# Designing a nanobody against a secretin/TonB short N-terminal domain

The chemical problem at this site is a mixed surface. Leucines, isoleucines and a phenylalanine lie among glutamates, largely on strands flanked by short helices. A binder has to cover nonpolar side chains without stranding charges or backbone polar groups away from water. The target is a secretin/TonB short N-terminal domain-containing protein from Pseudomonas dryadis, possibly just one domain of it, and the binder is a 125-residue nanobody. All structures and binding effects described here are computed, and none is measured.

Target sequence: MGLAVVLACCCWPALRAQPATASAAVYSFDIPPQPLSSALEQFARQSRREILFTPSLVAGKRSPGVAGTLSAAQALDALLKGCGIVWSTTSADIILLHEQPPPPAPVRARGGGVDGT

Starting nanobody: QVQLVESGGGSVQAGGSLRLSCAASGSISSIRLVGWFRQAPGKEREGVAALLPKHGVPYYANSVKGRFTVSLDNAKNTVYLQMNSLKPEDTALYYCAARTRRGLGFLGAENFDYWGQGTQVTVSA

Numbering is sequential along each chain and follows no antibody scheme. In the starting model, the binder's CDR3 runs along target residues I51 to P55, while its CDR2 faces target L52, F53 and the stretch from T90 to H98. Mutations are always in the binder, and each design is built on and compared with the reference, the best design so far.

## F106->I

Following F106->I, predicted affinity for the target decreases. In the reference, this CDR3 phenylalanine packs against target F53 and P55. Isoleucine is still nonpolar but smaller and branched. The variant has no reliable docked pose, so the loss cannot be traced to a particular contact.

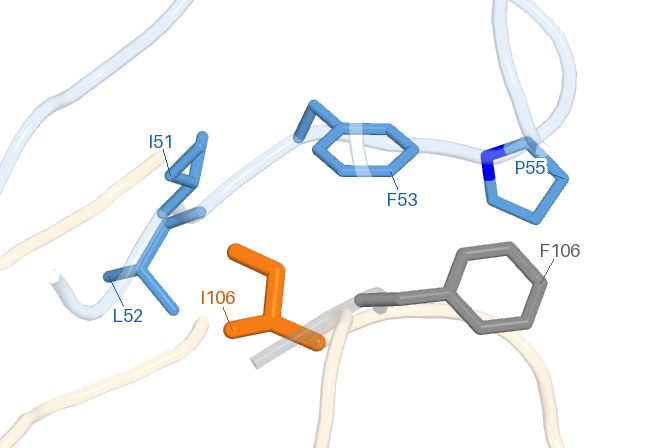
F106->I laid onto the reference pose near target I51, L52, F53 and P55, with the old side chain gray, the new one orange and target residues blue. Only one of the repeated predictions is pictured each time, with dashes for its possible hydrogen bonds; the text follows the consensus of the predictions, so the two can differ.

## Y59->R

If Y59->R is introduced, binding is predicted to suffer. The CDR2 tyrosine lies against target L52, F53, L96 and H98 and hydrogen-bonds to the backbone of L97. A flexible, charged arginine is plausibly a poor substitute for a ring on this largely nonpolar patch, though its placement is too uncertain to confirm that.

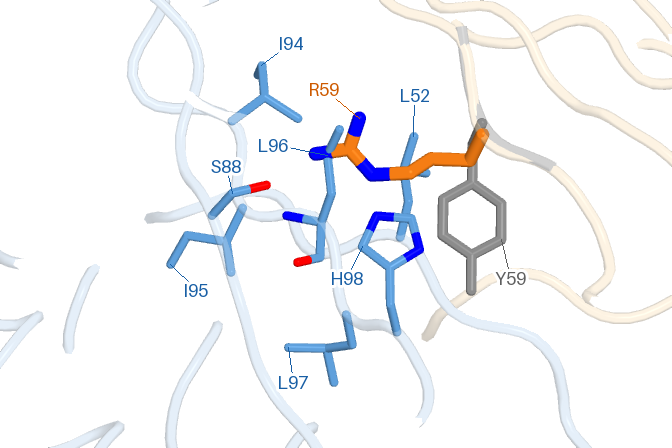
Y59->R laid onto the reference pose, with target L52, L96, L97 and H98 among the residues drawn.

## G105->L

With G105->L, modelled binding comes out stronger than for the reference. The CDR3 glycine offers only a backbone hydrogen bond to target I51. Leucine keeps that bond and adds packing against target E50 and L52, which probably outweighs the contact lost between binder H55 and target I94. This design becomes the reference.

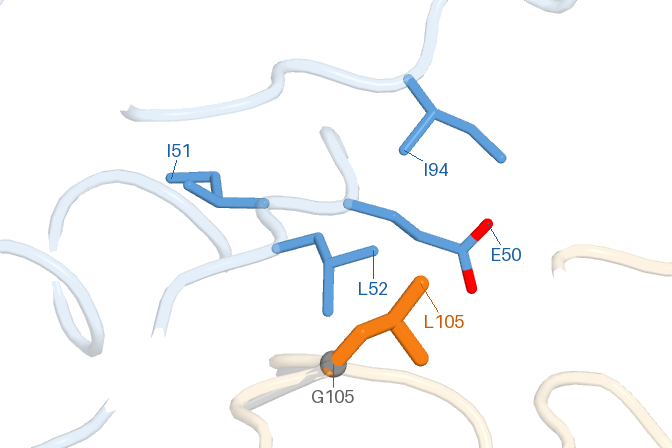
G105->L beside target E50, I51, L52 and I94.

## L52->D/L107->V

The L52->D/L107->V variant shows a large loss in predicted affinity. In the reference, binder L52 in CDR2 rests on target I94, while L107 in CDR3 touches target T54 and pairs its backbone with F53. Aspartate brings charge to a nonpolar contact, and valine shortens the side chain at the strand pairing. Either could be responsible, and no dependable pose emerges to separate them.

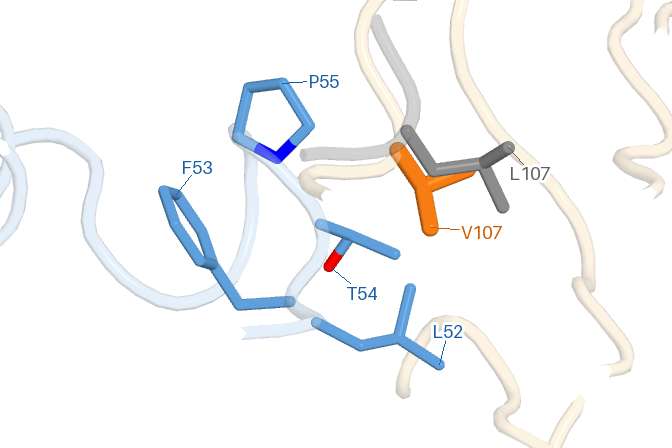
L107->V near target L52, F53, T54 and P55.

## Y59->W

For the binder carrying Y59->W, association is predicted to be strongly disfavored. Tryptophan touches target T54 but gives up the tyrosine's packing on L52, F53, L96 and H98, along with its hydrogen bond to L97. A new contact between binder L107 and target L52 does not compensate. The larger ring apparently cannot occupy the tyrosine's place.

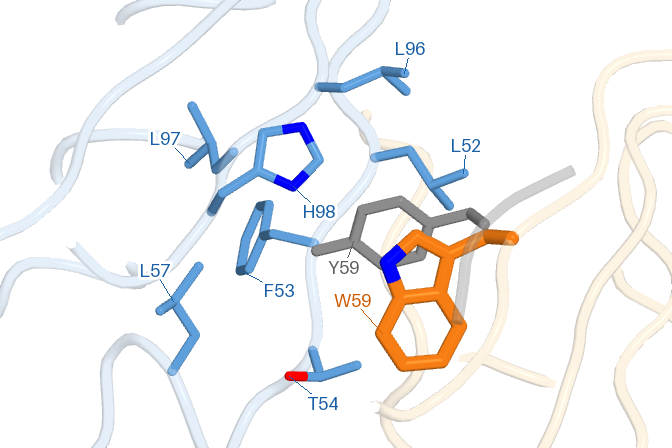
Y59->W among target L52, F53, T54, L96, L97 and H98.

## K54->Y/Y59->F

The computation for K54->Y/Y59->F gives weaker binding. Binder position 54, in CDR2, has no consistent target contact with either side chain. F59 keeps target L52 and F53 and reaches T54, but loses L96, H98 and the hydrogen bond to L97. Binder L105 gains a backbone bond to target F53, while N62 loses its bond to target E99 and L107 leaves target T54. The missing hydroxyl is a likely cause, although the paired mutations leave that unproven.

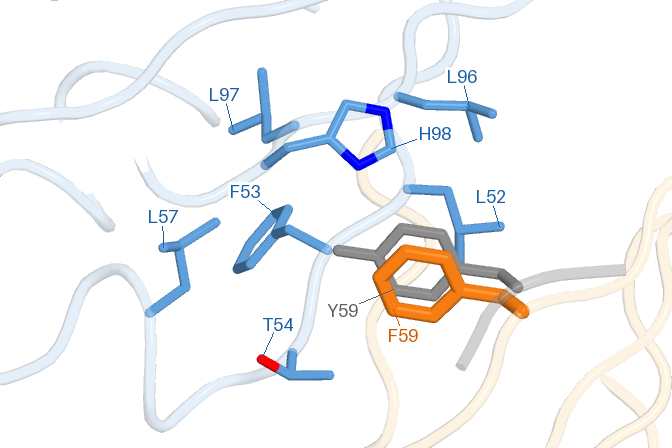
Y59->F among target L52, F53, T54, L96, L97 and H98.

## R32->N

After R32->N, predicted affinity is maintained. The CDR1 arginine forms a salt bridge with target E50, whereas the short, neutral asparagine makes no lasting contact. The bridge seems to contribute little, as is common when charges pair in reach of water. The reference stays unchanged.

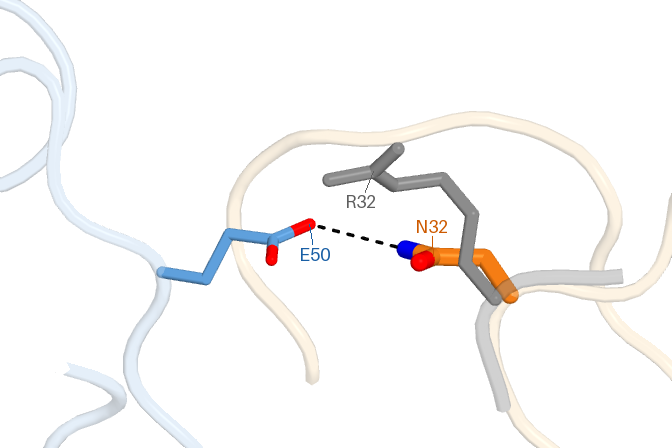
R32->N near target E50.

## Y59->R/L105->I

Introducing Y59->R/L105->I is expected to impair binding severely. Here R59 contacts target L52 and L96 and hydrogen-bonds to H98 and the L97 backbone, but misses F53. I105 only grazes the target strand, without leucine's packing or its backbone bond to I51. Binder G103 gains a bond to target E50, while V57 and N62 lose target T90 and E99, respectively. Both mutations may contribute, and keeping the bond to L97 is evidently not enough.

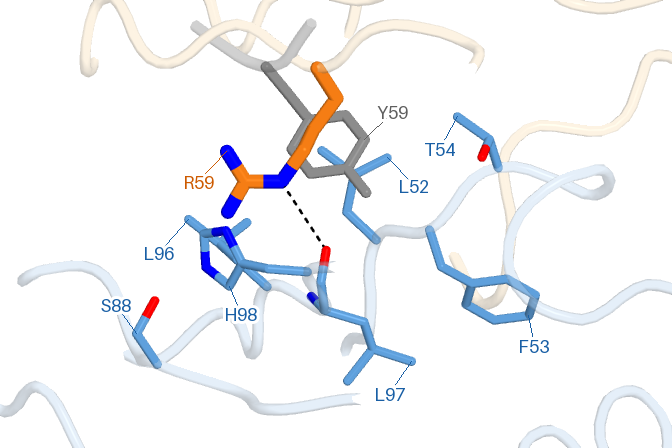
Y59->R near target L52, F53, L96, L97 and H98.

## H55->Y/L107->S

With H55->Y/L107->S, predicted binding comes out much weaker. Binder position 55 in CDR2 trades target A92 for I94. S107 touches target F53 but loses the backbone bond to it and the packing on T54. Binder L104 also comes away from target E41, I51 and F53. This suggests a general loosening of CDR3, though neither mutation is tested alone.

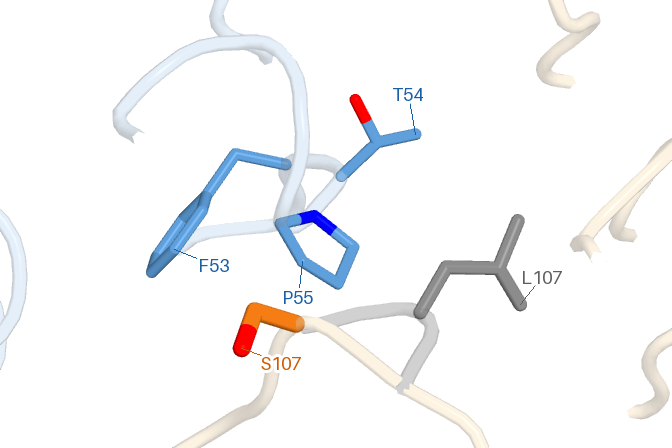
L107->S beside target F53, T54 and P55.

## L52->P/G103->P

Against the target, L52->P/G103->P gives a large predicted loss in affinity. In the reference, binder L52 contacts target I94 and G103 in CDR3 just brushes target E50. Proline restricts the backbone and removes its amide hydrogen, so either loop could be distorted. The variant cannot be placed reliably enough to tell which.

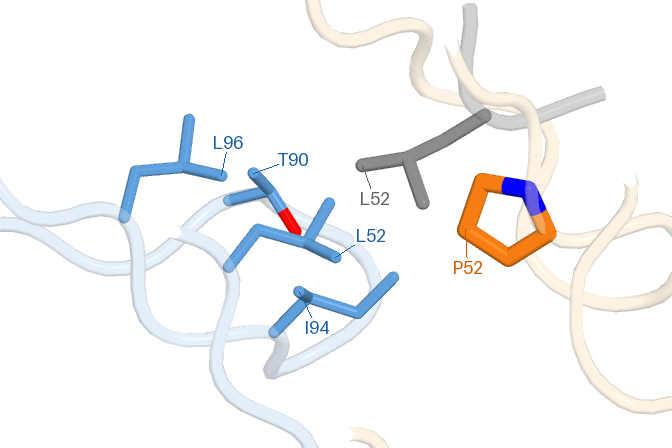
L52->P near target L52, T90, I94 and L96.

## F106->W

For F106->W, modelled association is on par with the reference. Tryptophan meets the same target residues as phenylalanine, F53 and P55. The position appears to have room for a larger ring without rewarding it, and the mutation is not kept.

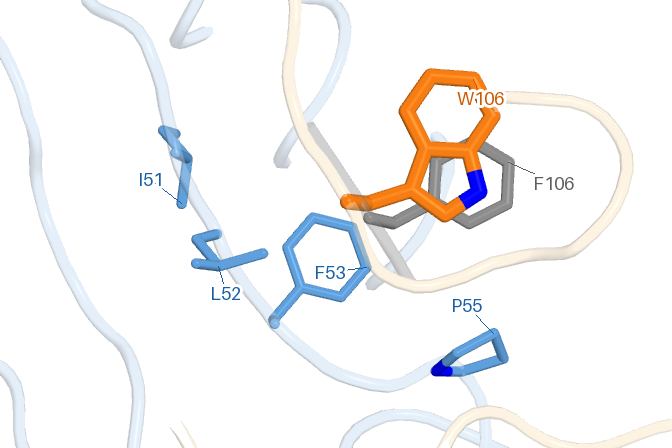
F106->W near target I51, L52, F53 and P55.

## Y59->W/L105->F

Computed binding for Y59->W/L105->F is far weaker. W59 again touches only target T54. F105 preserves the packing on target E50 and L52 and the backbone bond to I51, and adds one to F53. Binder H55 regains target I94, while L33 loses target L52. Because Y59->W alone causes a large loss, this design says little about phenylalanine at 105.

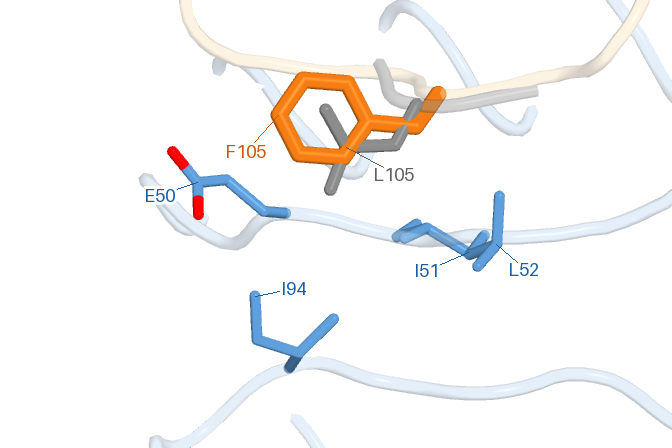
L105->F beside target E50, I51, L52 and I94.

## L104->F/G108->S

Following L104->F/G108->S, predicted affinity increases. In CDR3, F104 keeps the leucine's contacts with target L40, E41, I51 and F53 and extends to A44, while binder G103 gains a backbone hydrogen bond to target E50. S108, like the glycine before it, only skims target P55. Better filling of the space between the target's helix and strand is a plausible explanation, but serine may share the credit. Both mutations enter the reference.

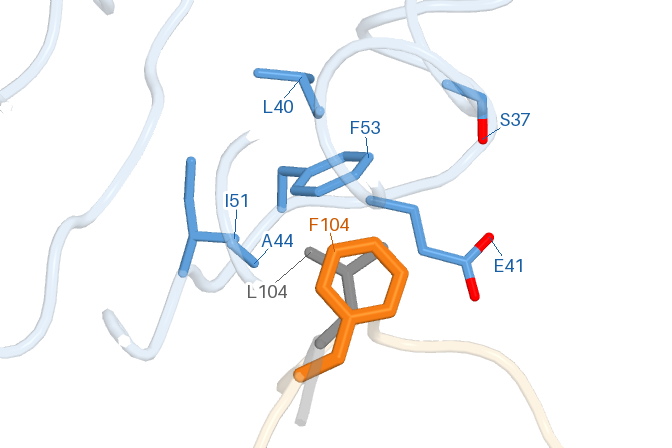
L104->F among target S37, L40, E41, A44, I51 and F53.

## R32->K

If R32->K is introduced, the prediction is essentially no change in binding. Lysine keeps the positive charge but does not sustain the salt bridge to target E50. As with asparagine, losing the bridge appears to cost little. The reference keeps its arginine.

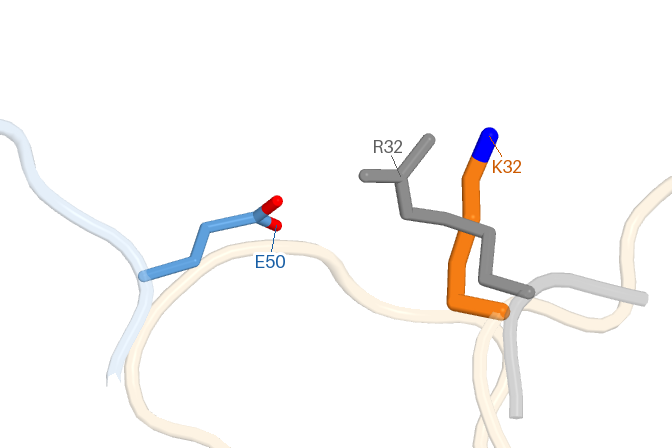
R32->K near target E50.

## F106->I

With F106->I on the current reference, modelled binding comes out stronger. Isoleucine retains target F53 and P55, and binder S108 now packs against P55 as well. The same mutation lowers predicted affinity in the starting nanobody, which lacks F104, L105 and S108. Those neighbors may hold the loop well enough for a smaller side chain to fit closely, although the contacts do not establish this. I106 is carried forward.

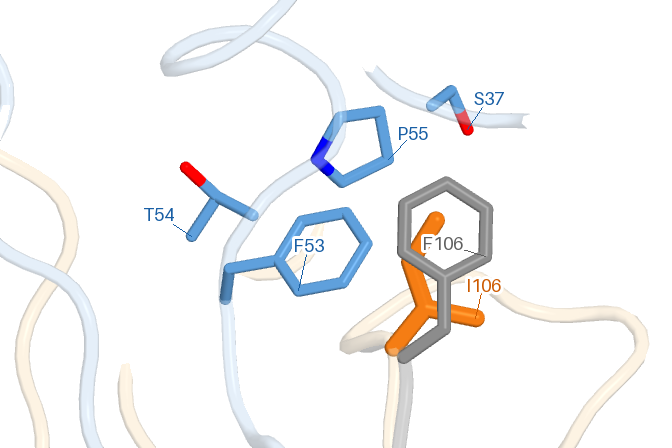
F106->I near target S37, F53, T54 and P55.

## V57->L/G103->I

The V57->L/G103->I variant shows a steep drop in computed affinity. L57 in CDR2 contacts target T90 just as valine does. I103 loses the glycine's backbone bond to target E50, and neighboring F104 comes off target L40 and F53. A branched side chain at 103 may shift the loop, but an effect of L57 cannot be excluded.

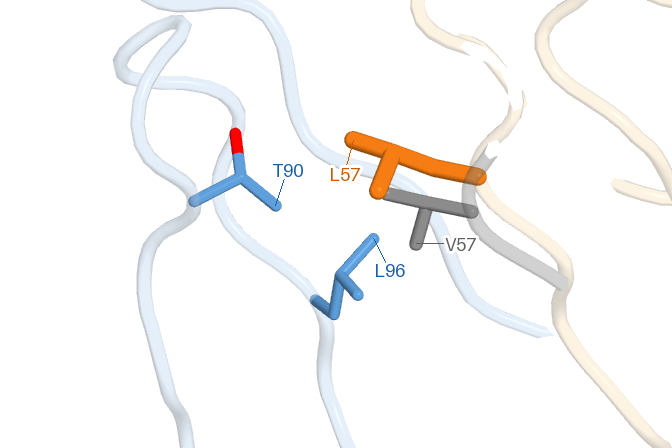
V57->L beside target T90 and L96.

## A109->P

For the binder carrying A109->P, predicted association matches the reference. Neither residue at this CDR3 position makes a persistent target contact, and the loop seems to tolerate proline here. The mutation is not kept.

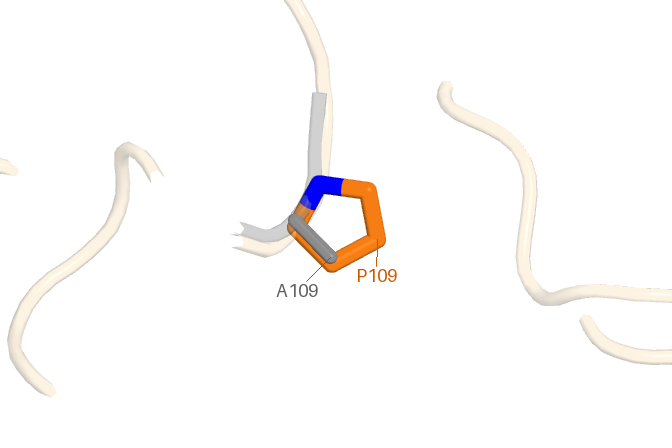
A109->P, with no target residue close enough to be drawn.

## R32->Y/P58->T

The computation for R32->Y/P58->T gives tighter binding. Y32 replaces the salt bridge to target E50 with a hydrogen bond and packing, and binder R102 in CDR3 now packs and forms a salt bridge with that glutamate. Binder G103 adds a backbone bond to target I51. T58 in CDR2 lightly touches target L96, where proline has no steady contact. Some packing is lost, namely binder L33 on target L52, binder L52 on target I94 and binder N62 on target E99. Fuller engagement around E50 may explain the gain, though removing the proline could also matter. Both mutations are kept.

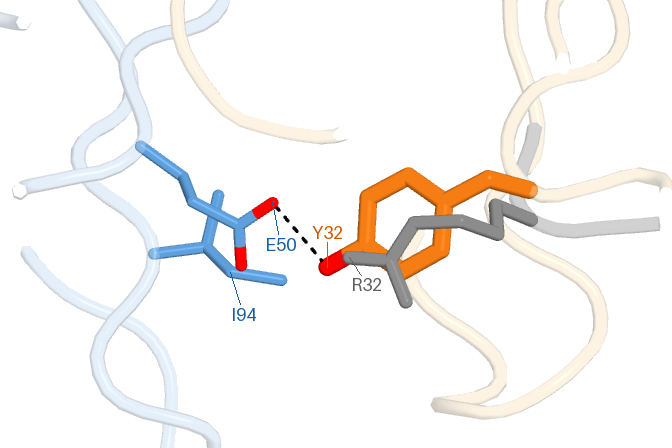
R32->Y near target E50 and I94.

## The resulting nanobody

The best design overall carries R32->Y/P58->T/L104->F/G105->L/F106->I/G108->S. It is predicted to bind far better than the starting nanobody, and its interface is modelled with confidence.

Final sequence: QVQLVESGGGSVQAGGSLRLSCAASGSISSIYLVGWFRQAPGKEREGVAALLPKHGVTYYANSVKGRFTVSLDNAKNTVYLQMNSLKPEDTALYYCAARTRRGFLILSAENFDYWGQGTQVTVSA

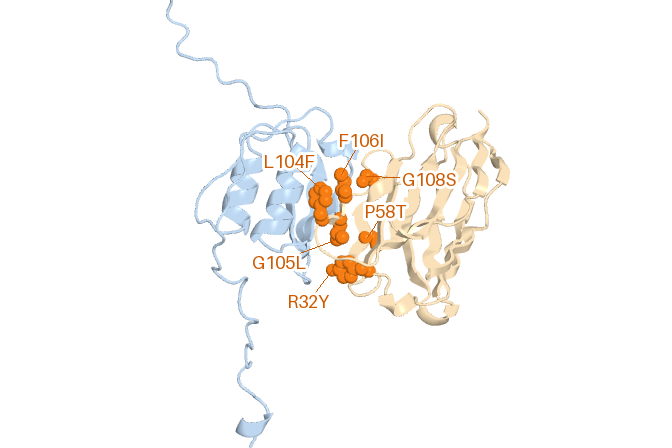
The whole final complex, with the target pale blue, the binder pale orange and side chains that differ from the start as orange spheres.

## What this target wants

The predictions favor a CDR3 that pairs its backbone with target I51 and F53, through binder positions 103, 105 and 107, and covers the surrounding surface with nonpolar side chains. Phenylalanine at 104 reaches target L40, E41, A44 and F53. Leucines at 105 and 107 cover target L52, with I51 and T54 on either side. Position 106 suits a hydrophobic residue against target F53 and P55, with isoleucine favored only in the remodelled loop.

In CDR2, the models favor tyrosine at 59, combining ring packing on target L52, F53, L96 and H98 with a hydrogen bond to the L97 backbone. Every design replacing it fares worse. At target E50, the favored arrangement combines packing and polar bonds from binder Y32 and R102 with a backbone bond from G103, whereas the original salt bridge from R32 appears dispensable.

The predictions also argue against aspartate or proline at binder 52, proline or isoleucine at 103, isoleucine at 105, and valine or serine at 107, though each appears only alongside another mutation. Away from the interface, proline at 109 brings no predicted benefit.